Side-chain changes in a nanobody against a Vibrio glycosyltransferase

The target is a family 32 glycosyltransferase from Vibrio metschnikovii, or possibly one domain of it.

Target sequence: MNKTIHAIWLGKKMTPLSFACVDDWHKQGYTVRVWTEQDEQIIHWIECCEFAQACFRRGLYAFVTDYLRLKVLQAYGGLYLDTDVTIQKDPFYLFNNCKFSVGYEDNNHLGTAIIYSDSNSIILQALIDFYEIEILSSSLYMGPGIMTEIVINRHWQEKEKVCLYSPDYFYAYQGEALSFHKPENSHLIHWFQHSWKNPRKEVYLKSKHLSLMGRFYVWQKSLFRFKRNK

The binder is a nanobody (VHH) of 120 residues, with starting sequence: EVQLVESGGGLVQPGGSLRLSCTTSTSIFRILAMGWYRQAPGKQRELVASINSDGSANYADSMKGRFTISRDNARNTVFLEMNNLTTEDTAVYYCNAQIVGRNGLVSIYWGQGTQVTVSS

Co-folded model of the target and the binder:
Amino acid sequence: MNKTIHAIWLGKKMTPLSFACVDDWHKQGYTVRVWTEQDEQIIHWIECCEFAQACFRRGLYAFVTDYLRLKVLQAYGGLYLDTDVTIQKDPFYLFNNCKFSVGYEDNNHLGTAIIYSDSNSIILQALIDFYEIEILSSSLYMGPGIMTEIVINRHWQEKEKVCLYSPDYFYAYQGEALSFHKPENSHLIHWFQHSWKNPRKEVYLKSKHLSLMGRFYVWQKSLFRFKRNK
Amino acid sequence: EVQLVESGGGLVQPGGSLRLSCTTSTSIFRILAMGWYRQAPGKQRELVASINSDGSANYADSMKGRFTISRDNARNTVFLEMNNLTTEDTAVYYCNAQIVGRNGLVSIYWGQGTQVTVSS
């Protein structure tokens, strides 16, 4: 089992919270690799995926990293973590008997902030194929939606050894304002759910699969939202 | 062994209604969620609606309040009320159950599917 923790950071300086989380992984004794656009392989992988290129040009870095985390895991194996994840208990024994593992972020969706994979996982390849071949003709663009589609809706969890963990393992925090009672089974906590929005950049994500007329319609609707919010 | 038994599909005219039901063979309270998915010819399977054990429901945006999911927890049965049906709703509808087992691992069970055909 590869026990390397991978993270990806694109764009400006790493935020203080993300830096603190990654630093804490080091301090707990984990082998950590943080990938950036200074890594030639990261730039090469972006160039191999039209969706990733389009998101990168638009500063939609969360969606670029939704693709890149899969490529990193295919190349090296191990555990991918978003930089807003904290380690409560050593998680690696949870993956001993599976080639691919994610957790439920709610009762209906698999999360993508935490992904364990062997480099030879067929689910990993199916996810990569969706980003490289299918995504521009699909209405799907959110990482959790794509993960759920491939793993659950298309039955890929039946094709190799997969570990799907209930929400209390990785995603117990749901935005509680006053107190958070961490379940005993929480090995990882993902702290910042649903943290991105940019109305102008949403036009690309919502219209990439449509005809020119459909793209214009989505663009026109975004102008009404933009004017109302200003 | 968990089995999902579906009923209620069939042929209906546009504007009509159908009620699907799905019963799990177990009364185990470790069911994370139950729900309905559909797959039209040449399309990918998509979520229609889901409901967790506490009764909270989730709907795909495209259903626009025409569909209602409900659950009888005592009988581990899930219902999908489909109203104002159009030809776009023609698909095979699958029941789904996500069941938390030992060590926190979730197992996913699917029904055999029931055909819903909306045609004049």

The site on the target includes loop residues Tyr104, Asn107, Asn108 and His155, a strand from Cys163 to Tyr165 followed by Ser166, and helical residues such as Ile152, Asn153, Pro167 and Tyr169. Numbering runs sequentially along each chain and follows no antibody scheme. All structures and outcomes here are computed, so each verdict reflects a predicted interface and not a laboratory measurement.

Trial 1. The change Leu32Val, in CDR1, ranks far worse than the starting design. Leucine packs against the target's Tyr104, Asn107 and Pro167, whereas valine reaches only Asn107. Other contacts weaken too, although binder Trp110 gains a hydrogen bond to the target's Glu158. The shorter side chain probably cannot span this patch, and leucine stays.

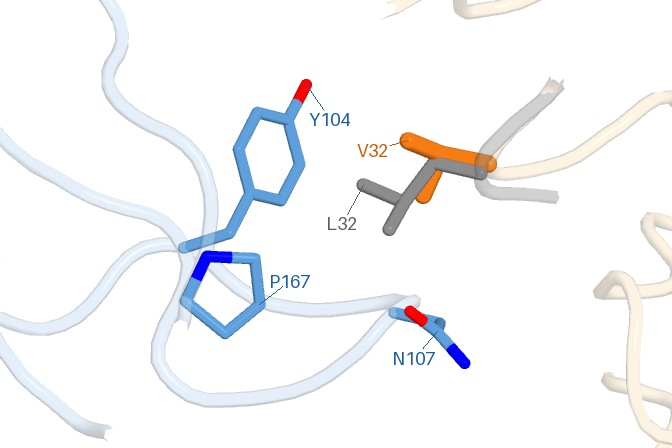
Leu32Val beside the target's Tyr104, Asn107 and Pro167, with the old side chain gray, the new one orange and target residues blue. Dashes in these pictures mark polar contacts in a single prediction; the text goes by what most predictions agree on, which may be fewer bonds.

Trial 2. Leu105Tyr, in CDR3, is predicted to destabilize the complex severely. Leucine lies against Cys163 and Tyr165 of the target's strand, but with tyrosine the nanobody has no reliably modelled pose. A broad, rigid ring may fit poorly here, though there are no contacts to confirm this. The change is dropped.

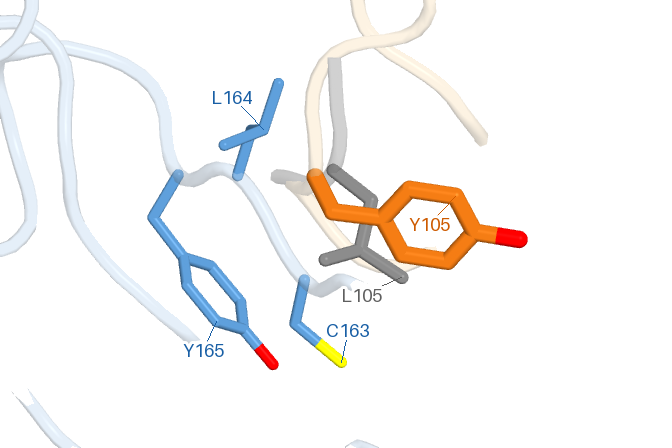
Leu105Tyr with the target's Cys163, Leu164 and Tyr165.

Trial 3. Gln98His, in CDR3, is predicted to improve binding. Glutamine hydrogen-bonds to the target's Tyr104 and packs against it; histidine does both and also reaches the target's Ile152. Elsewhere, binder Ser53 gains a hydrogen bond to the target's Asn107, while binder Ile108 and Trp110 lose some packing. The imidazole ring seems to suit a spot between a hydroxyl and a nonpolar side chain, offering polar nitrogens and a flat face. This becomes the best design so far.

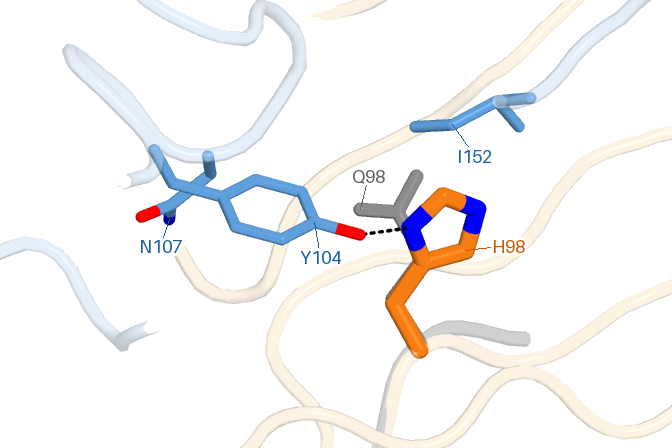
Gln98His with the target's Tyr104, Asn107 and Ile152.

Trial 4. With His98Leu, the design ranks worse. Leucine still rests against the target's Tyr104 but cannot hydrogen-bond to it, and the contact with the target's Ile152 disappears. Nonpolar bulk alone is apparently no substitute for the polar ring, so histidine is retained.

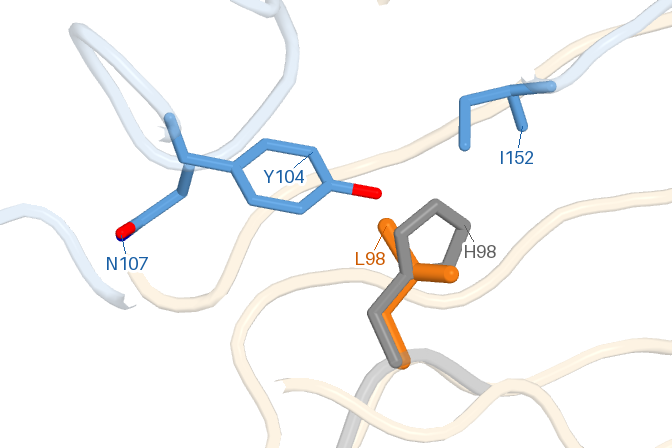
His98Leu with the target's Tyr104, Asn107 and Ile152.

Trial 5. Ala33Asn, in CDR1, is predicted to stabilize the complex. Alanine only grazes the target's Asn107 and Asn108, while asparagine hydrogen-bonds to the backbone of Asn107. Binder Tyr37 also gains packing against the target's His155, although binder Arg45 and Ser50 give up hydrogen bonds to the target's His155 and Asn108, respectively. A short amide is a plausible partner for the exposed backbone of a loop. Asn33 joins His98 in the best design so far.

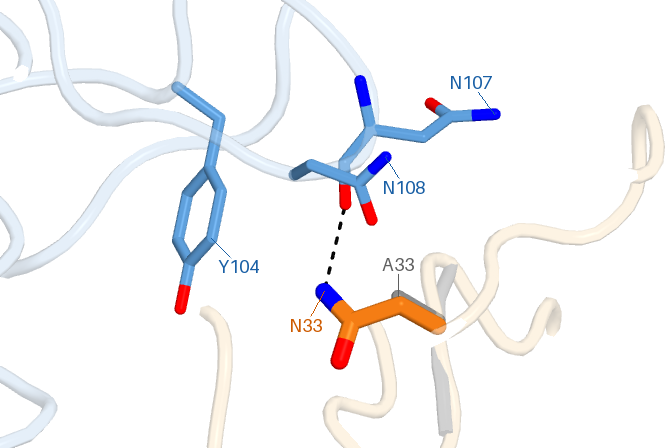
Ala33Asn with the target's Tyr104, Asn107 and Asn108.

Trial 6. Leu105Lys leaves the ranking about the same. Like leucine, lysine packs against the target's Cys163 and Tyr165, and neighboring binder Val106 now touches Tyr165 as well. Lysine's methylene chain can probably stand in for leucine. Given the tyrosine result, shape and flexibility seem to matter more here than the absence of charge. With nothing gained, leucine stays.

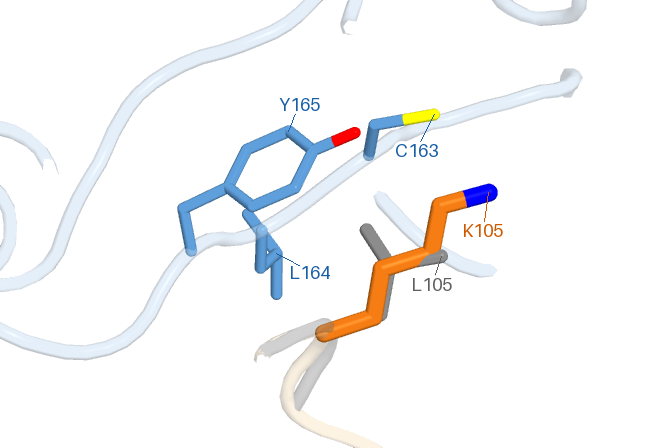
Leu105Lys with the target's Cys163, Leu164 and Tyr165.

Trial 7. Asp54Gly, in CDR2, ranks better. Aspartate makes only glancing contact with the target's Asn107, and glycine has no consistent contact, so the contacts do not explain the gain. Removing a poorly paired charge or freeing the loop backbone might help. Gly54 is carried forward with Asn33 and His98.

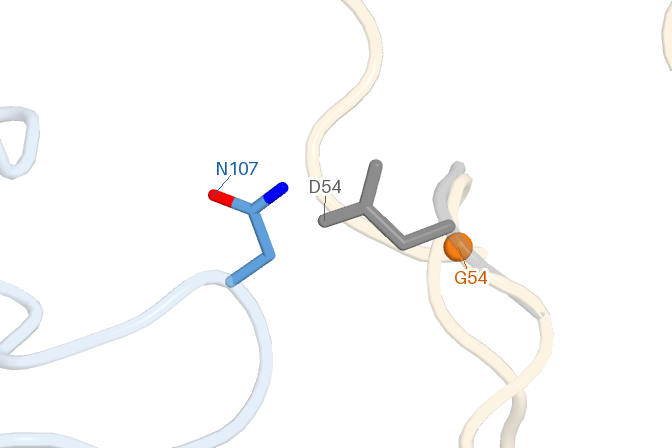
Asp54Gly with the target's Asn107.

Trial 8. His98Arg is predicted to impair binding greatly. Histidine's hydrogen bond to the target's Tyr104 and its packing on Ile152 are lost; arginine instead lies against Tyr104 and bonds to the backbone of the target's Asn108. Binder Asn33 gains a bond to Asn108 too, but binder Arg30 loses its bond to the target's Asn107, and framework residues Tyr37 and Arg45 lose contacts with the target's His155. The long, charged side chain appears to unsettle the wider interface, and histidine remains.

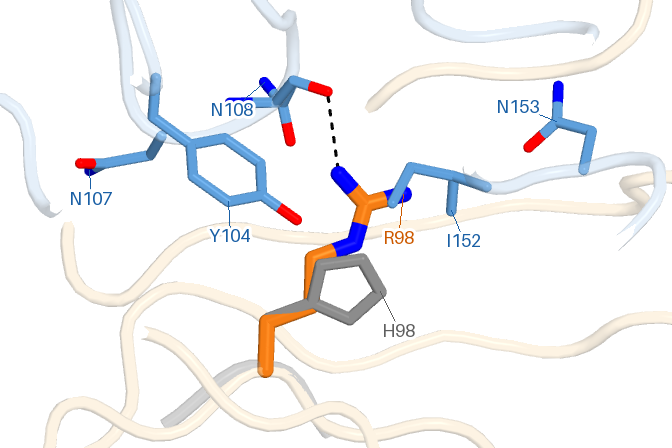
His98Arg with the target's Tyr104, Asn107, Asn108, Ile152 and Asn153.

Trial 9. Arg30His, in CDR1, ranks worse than the best design so far. Arginine hydrogen-bonds to the target's Asn107, whereas the shorter histidine makes no lasting contact. The lost bond is a possible cause, though a single substitution cannot establish that. Arginine is kept.

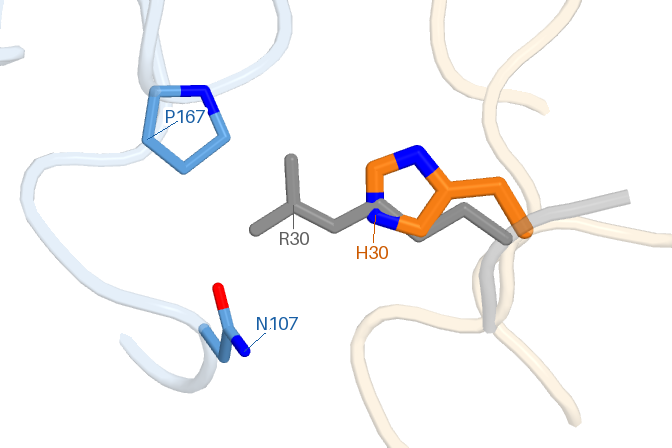
Arg30His with the target's Asn107 and Pro167.

Trial 10. Gly104Gln, in CDR3, is predicted to destabilize the complex greatly. The glycine backbone hydrogen-bonds to the target's Ser166, including a main-chain pairing, and the glutamine variant cannot be placed with confidence. Such a close approach may leave no room for a side chain, or may need backbone angles that favor glycine. The change is discarded.

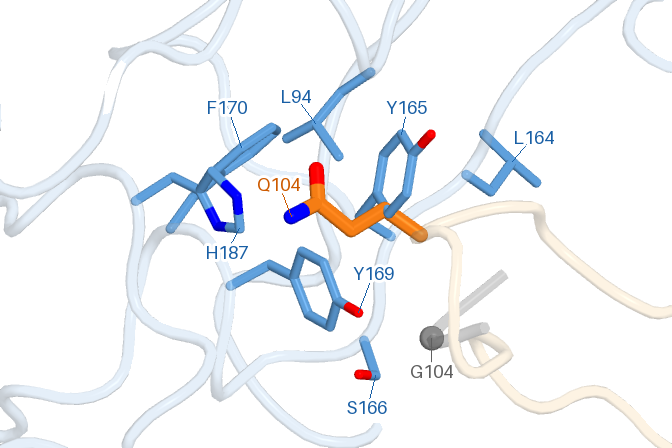
Gly104Gln, laid onto the earlier design's pose, with target residues including Tyr165, Ser166, Tyr169 and Phe170.

Trial 11. Val100Phe, also in CDR3, ranks far worse. Valine packs against the target's Ser166; phenylalanine extends to Tyr104 and Pro167 as well, but the pose shifts. Some contacts form elsewhere, yet binder Leu32 loses its packing on the target's Tyr104 and Asn107, and binder Arg30 loses its hydrogen bond. The ring seems to compete for the surface that Leu32 covers, showing how a residue can touch more of the target at the expense of the whole interface. Valine stays.

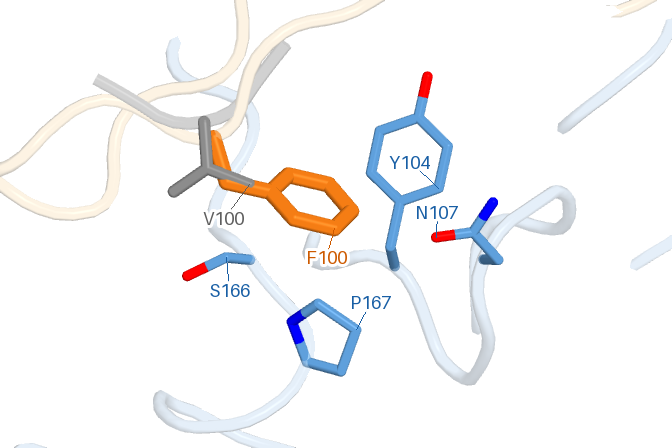
Val100Phe with the target's Tyr104, Asn107, Ser166 and Pro167.

Trial 12. Arg30Gln has little effect on predicted binding. Glutamine loses arginine's hydrogen bond to the target's Asn107 and finds no stable partner, while binder Gly104 loses part of its bonding to the target's Ser166. The arginine bond therefore looks dispensable, and its loss alone cannot account for the histidine result in trial 9. The contacts do not show why those variants differ. Arg30 is retained.

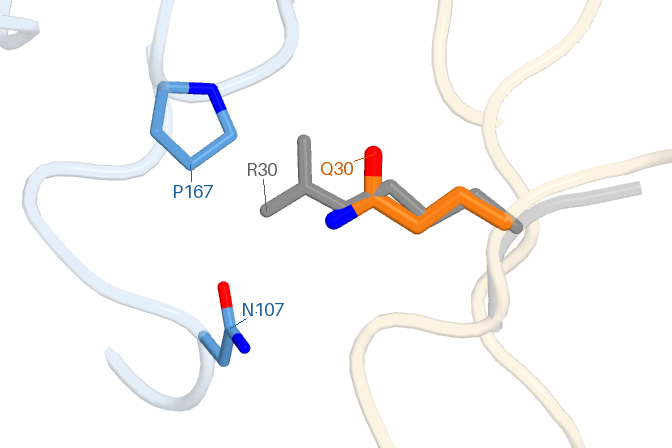
Arg30Gln with the target's Asn107 and Pro167.

Trial 13. Ser56Phe, in CDR2, ranks about level with the best design so far. The serine backbone hydrogen-bonds to the target's Asn108; with phenylalanine that bond is absent, and the residue merely brushes Asn108 and His109. This position probably lies at the rim, where extra bulk is tolerated but buries little. Serine stays.

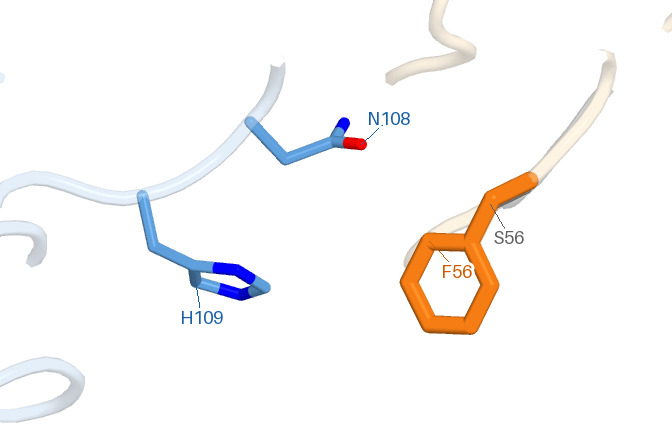
Ser56Phe with the target's Asn108 and His109.

Trial 14. Gly104Trp is predicted to impair binding severely. Where glycine bonds through its backbone to the target's Ser166, tryptophan leaves no dependable pose to inspect. Since a flexible polar side chain and a large aromatic one fare alike, the likely requirement is glycine's small size or conformational freedom. Glycine is kept.

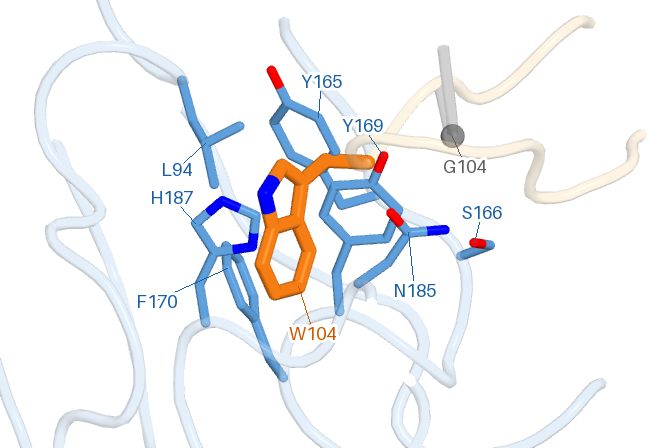
Gly104Trp, laid onto the earlier design's pose, with target residues including Tyr165, Ser166, Tyr169 and Phe170.

Trial 15. With Asn52Leu, in CDR2, the design ranks far worse. Asparagine packs against the target's Asn107 and Asn108 and hydrogen-bonds to Asn108, while leucine keeps only the packing on Asn107. Binder Arg30 also loses its bond to Asn107, and binder Tyr37 and Arg45 lose contacts with the target's His155. The side chains are similar in size, which suggests that the amide is what this polar loop needs. Asparagine remains.

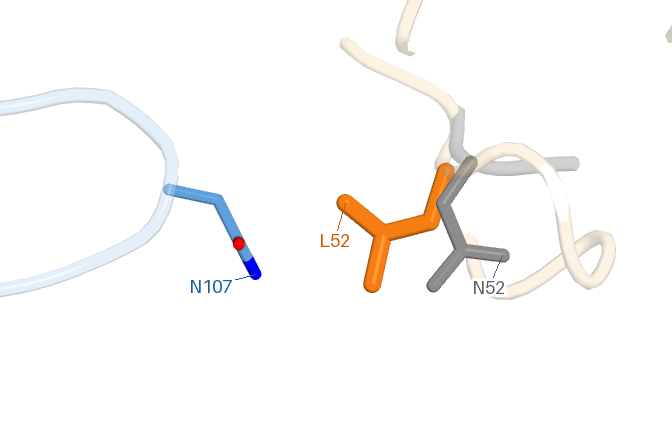
Asn52Leu with the target's Asn107, the old binder laid onto the new pose.

Trial 16. Asn103Leu, in CDR3, is predicted to destabilize the complex by a large margin. Both residues hydrogen-bond through their backbone to the target's Tyr169, so the local contact does not explain the result. Farther away, binder Arg30 and Ser53 lose their bonds to the target's Asn107. Asparagine may support a loop shape that seats the whole nanobody, and it is kept.

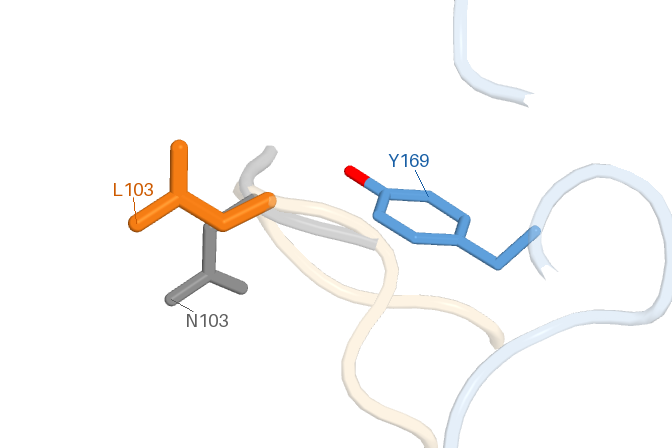
Asn103Leu with the target's Tyr169.

The best design overall carries Ala33Asn, Asp54Gly and Gln98His. It ranks far better than the start, and its interface is predicted with confidence.

Final sequence: EVQLVESGGGLVQPGGSLRLSCTTSTSIFRILNMGWYRQAPGKQRELVASINSGGSANYADSMKGRFTISRDNARNTVFLEMNNLTTEDTAVYYCNAHIVGRNGLVSIYWGQGTQVTVSS

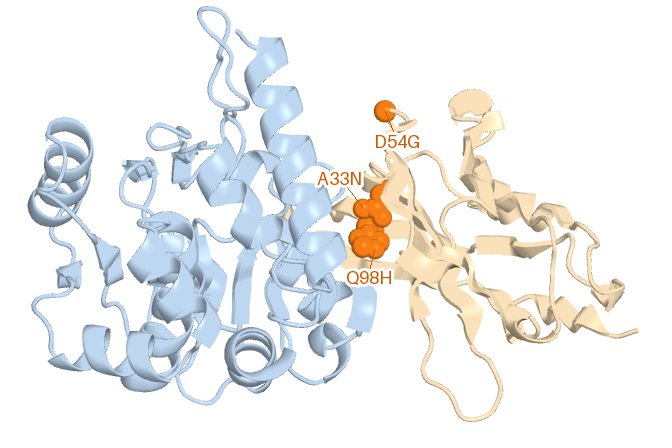
The final complex, with the target pale blue, the binder pale orange and the side chains that differ from the start as orange spheres.

Along the target's strand and the adjoining Ser166, the predictions favor a closely fitting CDR3. Binder Gly104 and Val106 pair their backbones with the target's Ser166 and Leu164, supported by a small valine at 100, asparagine at 103, and leucine or lysine at 105. Around the target's Tyr104, they favor leucine at binder position 32 for its reach, and histidine at 98 to combine a hydrogen bond with packing on the target's Ile152. The target's Asn107 and Asn108 are best met by short amides at binder positions 33 and 52, with glycine preferred to aspartate at 54. Framework residues Tyr37, Arg45 and Trp110 cover the target's His155, though none is varied here.

Binder positions 30 and 56 appear more forgiving, apart from histidine at 30. The predictions disfavor aromatic rings at binder positions 100 and 105, replacing Gly104, shortening Leu32, leucine or arginine at 98, and leucine in place of Asn52 or Asn103.